# Fitting a minibinder to aspartate 1-decarboxylase

The binder covers a patch of bacterial aspartate 1-decarboxylase where short stretches of strand meet several loops. This surface mixes charged and polar side chains with valines, glycines and a proline.

Target sequence: MFRKVLHSKIHQAVVTEARPDYQGSLTIDANLLDQCGMRAHDAILVANCETGARFETYIFSGDRGSGVIGVNGAAAHLAKPGHRIIIIHWAYLDAKEAESHTPSVLLMNSDNTIREIVHHDLDRV

Starting minibinder, 76 residues: SEPLTPREIESLFAVTMARLAMFRRKLRQAPPGDEEKRREYRRRMAELIERLTELIEQAGASSPEFRQMLQDFLNQ

The two are predicted to dock like this:
């Protein structure tokens, strides 16, 4: 049996651009992707800290070190530049994998640099 | 759309300044002879400076501080 569990999370990143005419996605600075094990085209859940809106999309890789967080396509109506968002990444793990998995959470500074990386015990989810 | 709150303006100013710094680093580190990339980096910097100027105009009481921060950066 596989469980859908938190793999990693980017907590309170600041949206830098919104492009309603682009293909639906969220563009994320590649350095952030590397640090939390997210990859281009992975599915994510996004929660808007300012409005409470939540939506699902997938990842585009953005310029490394740029701090870019871009909301593309129809999702651009659900978050705008300046909004803080939470980016949630899931994994499907079997029982053995789930017992040893420790999700990573990136806590962000207001300039989209990483303030701290914390690890949580998966058994609490 | 609703106007940006003071917190949103501060956050967007900070991240836009960081992006401007990143493109300036790319411009300074660009290989000799790659004029296409250098022109692109200058264009992106100009766009970000324009966005910072617009944020400063919206910043109210914080406008003088934000303007000084941008001026200090550009003088480096």
């Amino acid at each position: 049996m596989f469980r859908k569990v938190l793999h990693s999370k980017i907590h309170q990143a600041v949206v830098t651009e919104a492009r309603p005419d682009y293909q639906g996605s969220l563009t994320i600075d590649a350095n952030l992707l590397d640090q939390c094990g997210m990859r281009a085209h992975d599915a994510i859940l996004v929660a808007n800290c300012e409005t409470g809106a939540r939506f699902e999309t997938y990842i585009f890789s953005g310029d490394r070190g740029s701090g870019v967080i871009g909301v593309n396509g129809a999702a651009a109506h659900l978050a705008k530049p300046g909004h803080r968002i939470i980016i949630i990444h899931w994994a499907y793990l079997d029982a053995k994998e789930a017992e040893s998995h420790t999700p990573s959470v990136l806590l962000m500074n207001s300039d989209n640099t990483i303030r701290e990386i914390v690890h949580h015990d998966l058994d609490r989810v | 759309s609703e106007p940006l709150t003071p917190r949103e303006i501060e956050s967007l100013f900070a991240v836009t300044m960081a992006r401007l710094a990143m493109f300036r680093r790319k411009l300074r580190q660009a290989p000799p002879g790659d004029e296409e990339k250098r022109r692109e980096y200058r264009r992106r910097m100009a766009e970000l400076i324009e966005r910072l100027t617009e944020l400063i105009e919206q910043a109210g009481a914080s406008s003088p501080e934000f303007r000084q921060m941008l001026q200090d950066f550009l003088n480096q």

However plausible they look, the structures and binding effects here are computed, not measured. Each step makes substitutions in the running best and is compared with it. Target residues are always identified as such; all others belong to the binder.

At the start, helix 1 makes the contacts. R7 and E8 lie near target residues of like charge, S11, L12, A14 and V15 rest against the surface, R19 forms a salt bridge with target E17, and M22 meets target S66.

## Step 1: R7N and E8D

Do R7N and E8D favour or disfavour binding? They are predicted to disfavour it.

R7 lies against target R84, and E8 sits on target G82 and H83, near target E50. Asparagine removes one like-charge pairing, while aspartate keeps the negative charge on a shorter side chain. The variant cannot be placed reliably, so contacts do not explain the loss.

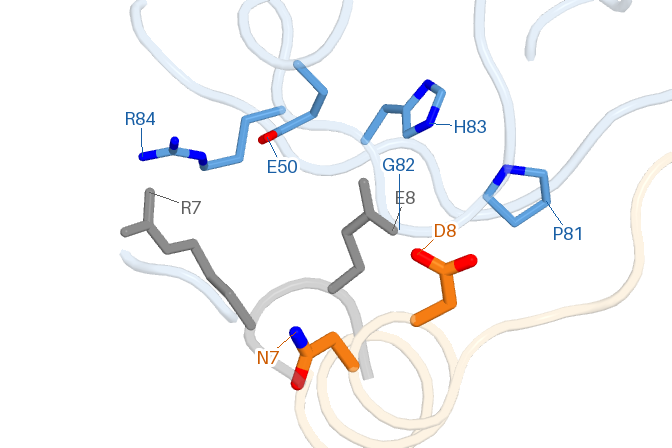
E8D and R7N near target E50, G82, H83 and R84, with old side chains in gray, new ones in orange and target residues in blue. In every panel, a dashed line is a polar contact in that particular model; the text counts only contacts that most of the models share.

## Step 2: V15T and M22A

Is the variant with V15T and M22A at least as good as the running best? No, it is predicted to fall short.

V15 nestles against target T16, D111 and N112, and M22 against target S66. Threonine adds polarity and alanine gives up reach. Either could loosen the packing, but the variant's position is too uncertain to tell.

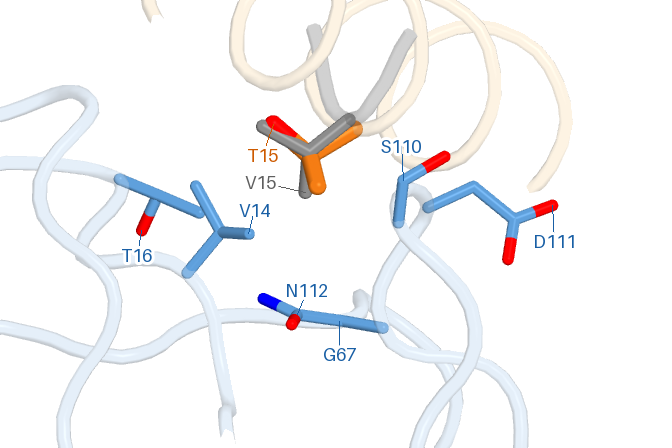
V15T beside target T16, D111 and N112.

## Step 3: E8G and M22Q

Do E8G and M22Q strengthen the binder's hold? No, predicted binding gets weaker.

Glycine removes the charge near target E50, but also the side chain that covers target G82 and H83, and it tends to destabilise helices. Glutamine offers target S66 a more polar partner. No dependable pose emerges to show which matters.

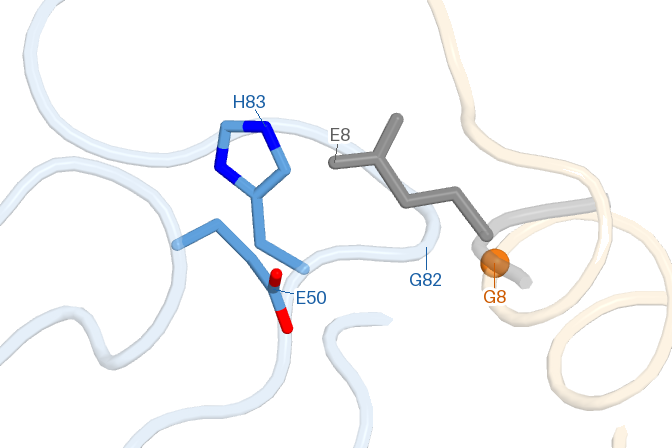
E8G beside target E50, G82 and H83.

## Step 4: R7E and M22Y

Is binding favoured or disfavoured by R7E and M22Y? It is disfavoured in the prediction.

In principle, glutamate could attract target R84 where arginine repels it, while tyrosine brings a bulky ring toward target S66. With no clear placement of the variant, neither contact is established.

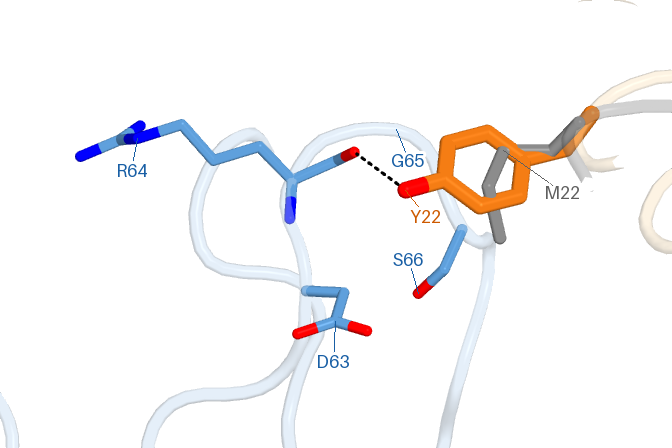
M22Y beside the target loop from D63 to S66.

## Step 5: V15H and M22Y

Does the variant with V15H and M22Y measure up to the running best? No, its computed binding is weaker, and the starting design stays in place.

Histidine may be too large or polar for valine's seat on target T16, D111 and N112. However, the pose is unresolved, and M22Y also appears in step 4, so either substitution could be responsible.

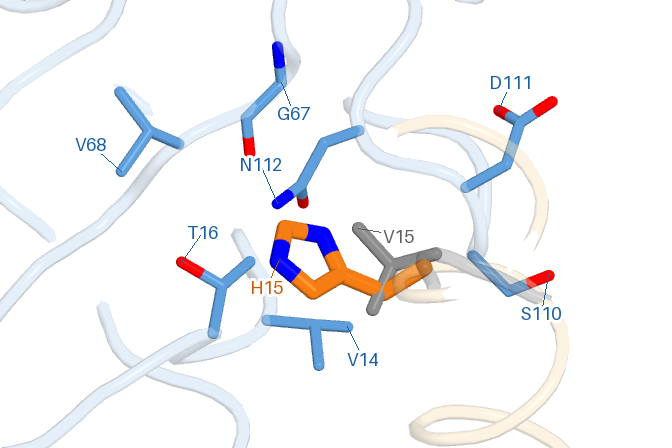
V15H near target T16, D111 and N112, with the variant laid onto the earlier design's pose.

## Step 6: E8Q and M22H

Do E8Q and M22H tighten the hold on the target? Yes, predicted binding is far stronger, and both are carried forward.

Q8 still rests on target G82 and now hydrogen-bonds to target E50, so a neutral amide replaces a likely repulsion. H22 packs against target G65 and S66, with hydrogen bonds to target D63 and the backbone of target G65. Its compact, polar ring plausibly suits this loop.

Nearby, K26 gains a salt bridge with target D63, while R19 reaches target V68 and hydrogen-bonds to the backbone of target S66. The credit belongs to the pair.

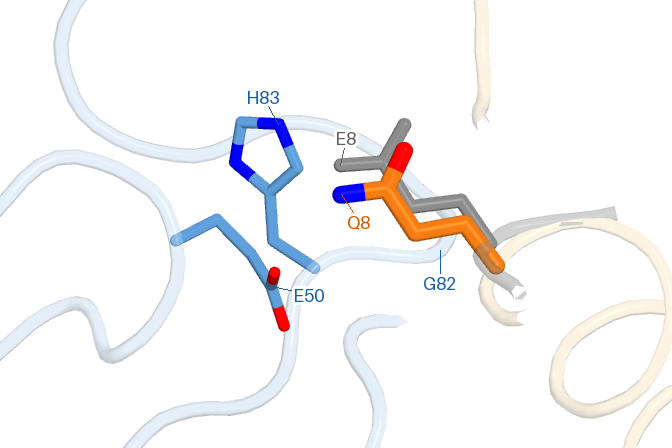
E8Q beside target E50, G82 and H83.

## Step 7: R7Q and L12Q

Do R7Q and L12Q work for or against binding? The prediction is strongly against.

Q7 removes a positive charge near target R84, and Q12 puts an amide where leucine covers target P81 and G82. Losing that nonpolar contact is a plausible cost, though no trustworthy pose confirms it.

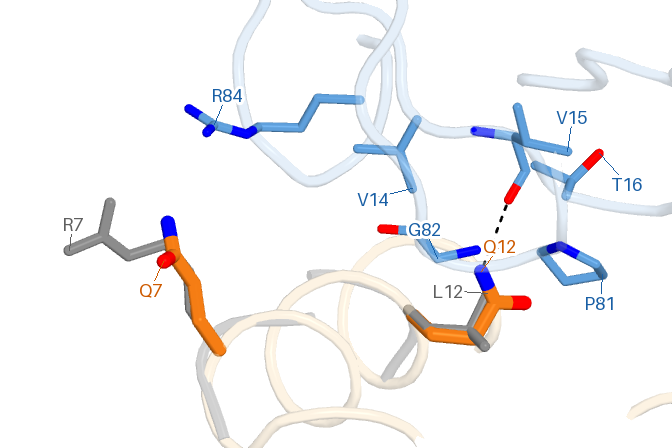
L12Q and R7Q near target P81, G82 and R84.

## Step 8: L12M and R19V

With the running best as the bar, do L12M and R19V clear it? No, predicted binding falls far short.

Valine cannot reproduce R19's salt bridge with target E17 or its hydrogen bond to the backbone of target S66. Methionine also changes the shape offered to target P81 and G82. Both may hurt, but the new contacts remain uncertain.

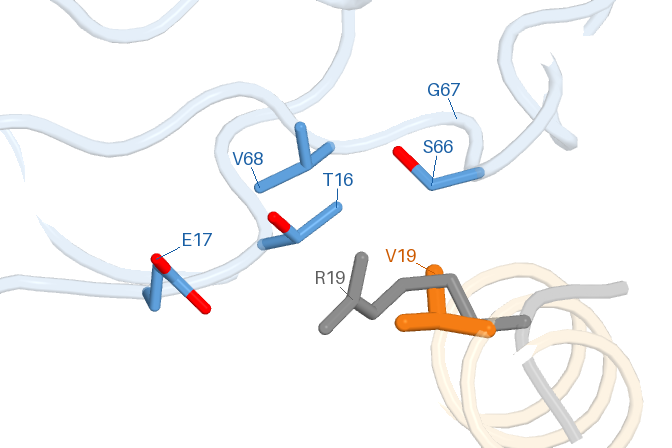
R19V among target T16, E17, S66 and V68.

## Step 9: E40Y and M45I

Do E40Y and M45I strengthen binding? Yes, modelled binding improves, and both join the running best.

Neither helix 2 position has a steady target contact beforehand. Y40 now hydrogen-bonds to target D63, while I45 stays out of the interface. H22's hydrogen bond and K26's salt bridge to target D63 disappear. Meanwhile, E2 gains a backbone hydrogen bond to target K80, R7 meets target R84 again, and R19 reaches target G67.

Offering an aspartate a hydroxyl in place of another acid is a likely benefit, although E40Y is not tested alone.

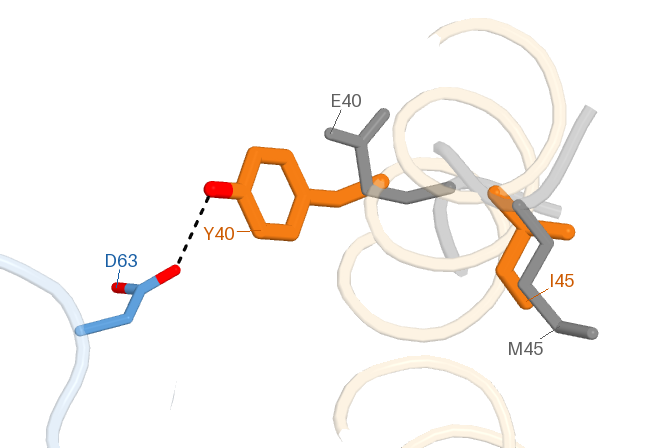
E40Y and M45I, shown with target D63.

## Step 10: S1V and L12I

Do S1V and L12I favour binding? No, they are predicted to disfavour it heavily.

S1, in the opening loop, only brushes target K80, whereas L12 sits on target P81 and G82. Isoleucine branches closer to the backbone than leucine, so shape may matter here as well as hydrophobicity. Without a settled pose, that remains an inference.

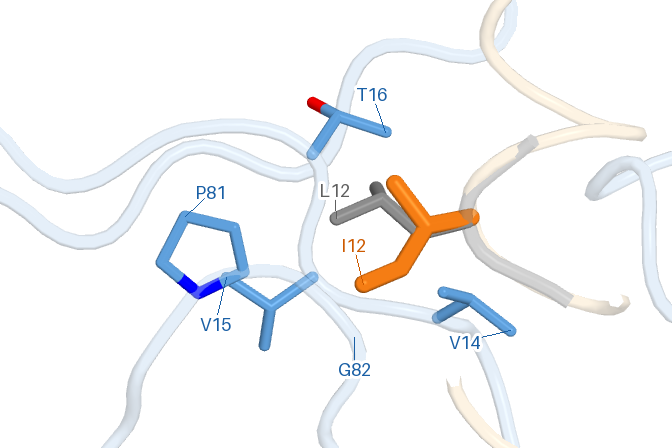
L12I near target T16, P81 and G82.

## Step 11: S11M and L12M

Does the variant with S11M and L12M at least match the running best? No, it falls far below it in predicted binding.

S11 only grazes target V14 and S110; M11 presses against both and against target R84. M12 keeps leucine's partners and adds target T16. Yet R7 loses its packing against target R84, and Q8 leaves target E50 and G82. The methionines may be crowding their neighbours off the surface.

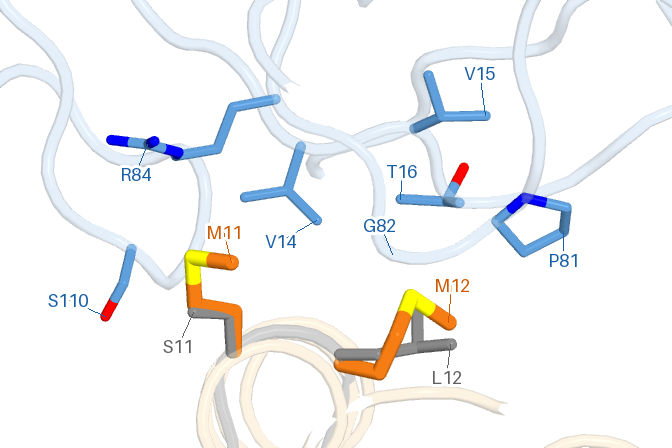
L12M and S11M among target V14, T16, P81, G82, R84 and S110.

## Step 12: E2K and V15I

Do E2K and V15I give a firmer hold? No, computed binding gets much weaker.

K2 lacks E2's backbone hydrogen bond to target K80. I15 keeps target D111 but trades target T16 and N112 for target V14 and S110. Although S11, R19 and F23 gain contacts, R7 and Q8 suffer the same losses as in step 11. The extra bulk at position 15 may shift how the helix sits.

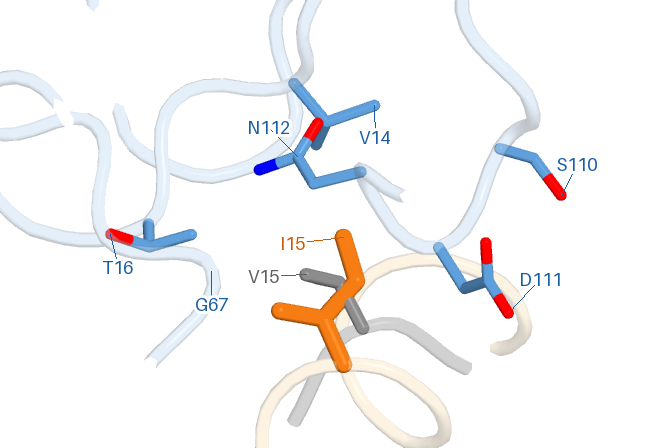
V15I among target V14, T16, S110, D111 and N112.

## Step 13: S11R and F23Y

Do S11R and F23Y favour or disfavour binding? They are predicted to favour it, and both are kept.

R11 reaches further than serine, lying against target V14 and R84 and forming a salt bridge with target E50, despite the like charge of target R84. Y23 keeps phenylalanine's contact with target S66 and adds packing and a hydrogen bond to target D63. Y40 also settles against that aspartate, and R19 against target S66. Both substitutions supply a partner for a target acid, and this step cannot separate their effects.

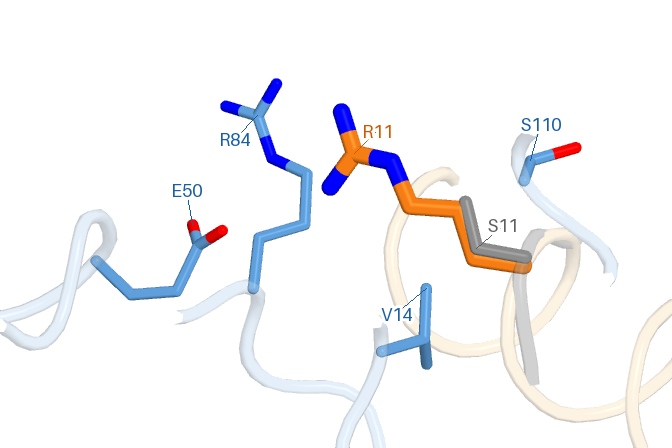
S11R among target V14, E50, R84 and S110.

## Step 14: R19L and R44A

Is the variant with R19L and R44A as good as the running best? No, it is expected to bind less well.

Both arginines form salt bridges with target E17, and R19 also lies along target S66, G67 and V68. L19 retains only target T16, A44 makes no lasting contact, and the binder adopts a different pose. The arginines probably help set its orientation.

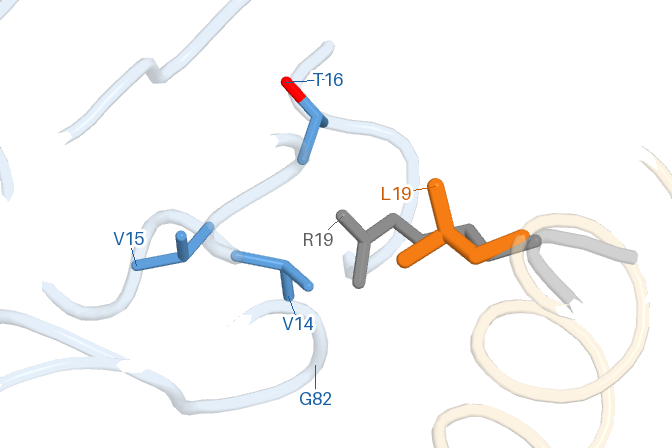
R19L near target V14, V15, T16 and G82, with the old binder laid onto the new pose.

## Step 15: L4M and Q8I

Do L4M and Q8I strengthen the hold? No, predicted binding stays roughly where it is, and neither is kept.

M4 loses leucine's faint touch on target K80 and P81. I8 still covers target G82 but gives up the hydrogen bond to target E50, while R11 gains one to the backbone of target G82. This suggests that an uncharged side chain that packs matters more at position 8 than the hydrogen bond, at least with R11 present.

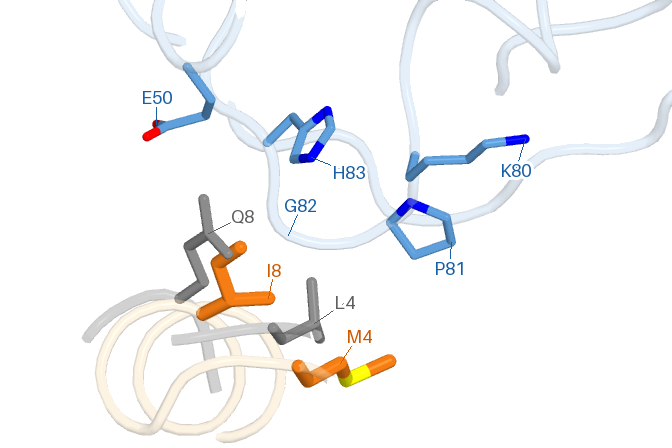
Q8I and L4M near target E50, K80, P81 and G82.

## Step 16: R11Y and V15T

Is binding helped or hindered by R11Y and V15T? It is greatly hindered in the prediction.

Y11 lies against target V14, R84 and S110 but cannot form the salt bridge with target E50. T15 keeps valine's partners and adds target V14. Q8 and R19 lose their hydrogen bonds to target E50 and S66, respectively. A bulky ring at 11 or a hydroxyl at 15 may disturb the fit; V15T also features in the setback of step 2.

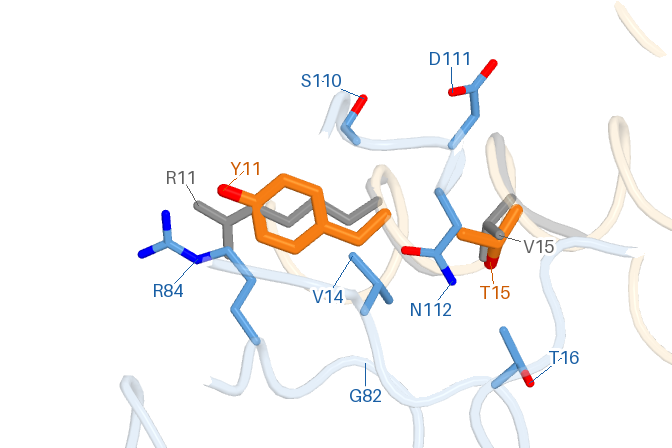
V15T and R11Y among target V14, T16, R84, S110 and D111.

## Step 17: E2Y and Y40N

Do E2Y and Y40N clear the bar set by the running best? No, modelled binding falls short.

Y2 leans on target K80 in place of the backbone hydrogen bond. N40 loses tyrosine's hold on target D63, and Y23 no longer packs against that residue either. Asparagine can donate hydrogen bonds but is probably too short here.

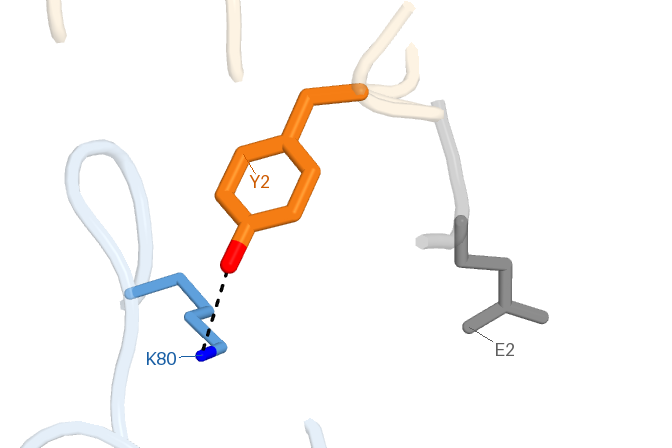
E2Y beside target K80, with the old binder laid onto the new pose.

## Step 18: Y23H and Y40L

Do Y23H and Y40L improve the binder's grip? No, predicted binding is far weaker.

Both tyrosines lose their hydrogen bonds to target D63: H23 only skims it, and L40 has no stable target contact. H22 regains its bond to that aspartate, evidently without making up the loss, and R44's salt bridge with target E17 breaks. The tyrosines' combination of reach and hydroxyl groups appears important.

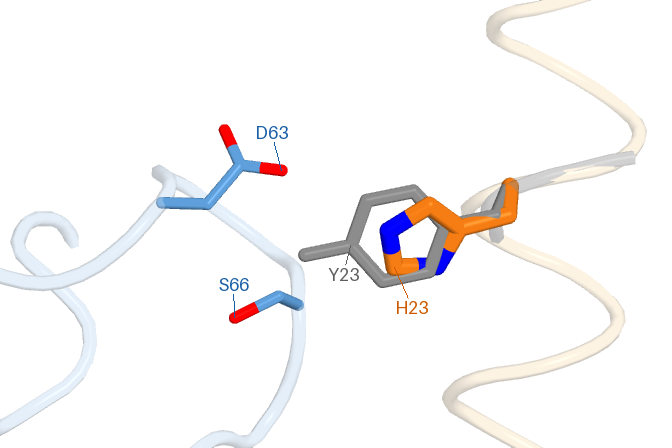
Y23H beside target D63 and S66.

## Step 19: R11S and R51K

Do R11S and R51K favour or disfavour binding? They are predicted to do neither, so the running best stands.

S11 gives up the salt bridge with target E50 and only brushes target V14 and S110. On helix 2, K51 grazes target T16 and E17 just as arginine does. R11 therefore looks dispensable, which points toward F23Y in step 13, although the accompanying R51K prevents a clean test.

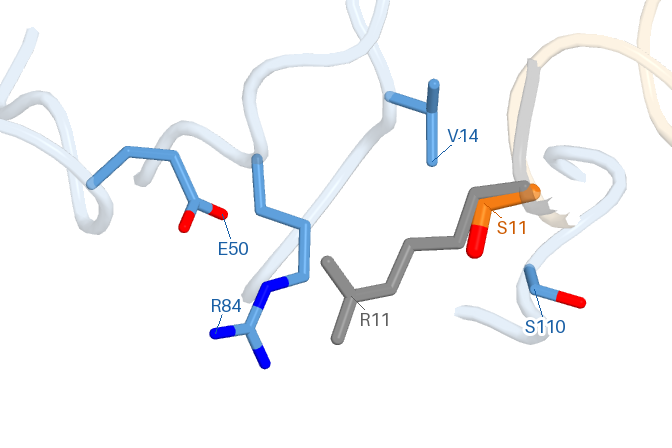
R11S among target V14, E50, R84 and S110.

## The resulting design

The overall best comes from step 13 and carries E8Q, S11R, M22H, F23Y, E40Y and M45I. It is predicted to bind far better than the start, with a confidently modelled interface.

Final sequence: SEPLTPRQIERLFAVTMARLAHYRRKLRQAPPGDEEKRRYYRRRIAELIERLTELIEQAGASSPEFRQMLQDFLNQ

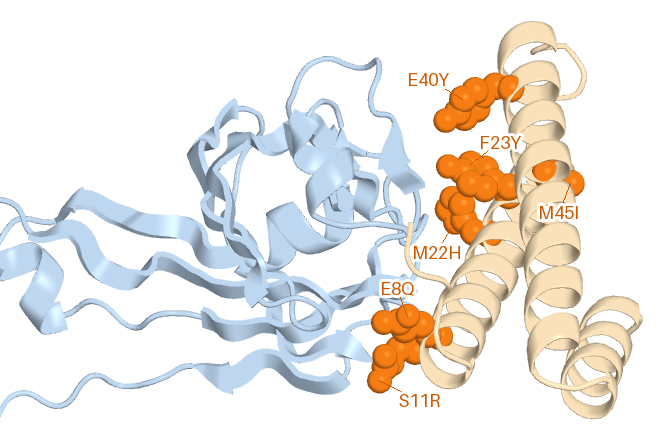
The whole final complex, with the target in pale blue, the binder in pale orange and side chains that differ from the start as orange spheres.

## What this target wants from a binder

Because substitutions come in pairs, preferences at single positions are inferred. Around the target loop from D63 to V68, the predictions favour hydrogen-bond donors that also pack: tyrosines at 23 and 40 for target D63, histidine at 22 for the backbone of target G65, and arginine at 19 for the backbone of target S66. R19 and R44 together supply positive charge for target E17.

Earlier in helix 1, the predictions favour leucine at 12 against target P81 and G82, and valine at 15 against target T16, D111 and N112. Position 8 suits an uncharged side chain that reaches target G82, such as glutamine or isoleucine. Position 11 accepts arginine or serine.

They argue against an acid or glycine at 8, methionine or tyrosine at 11, and shorter replacements for the residues that hold target E17 and D63. Even conservative substitutions at 12 and 15 deserve caution, since every variant altering either is predicted to bind worse.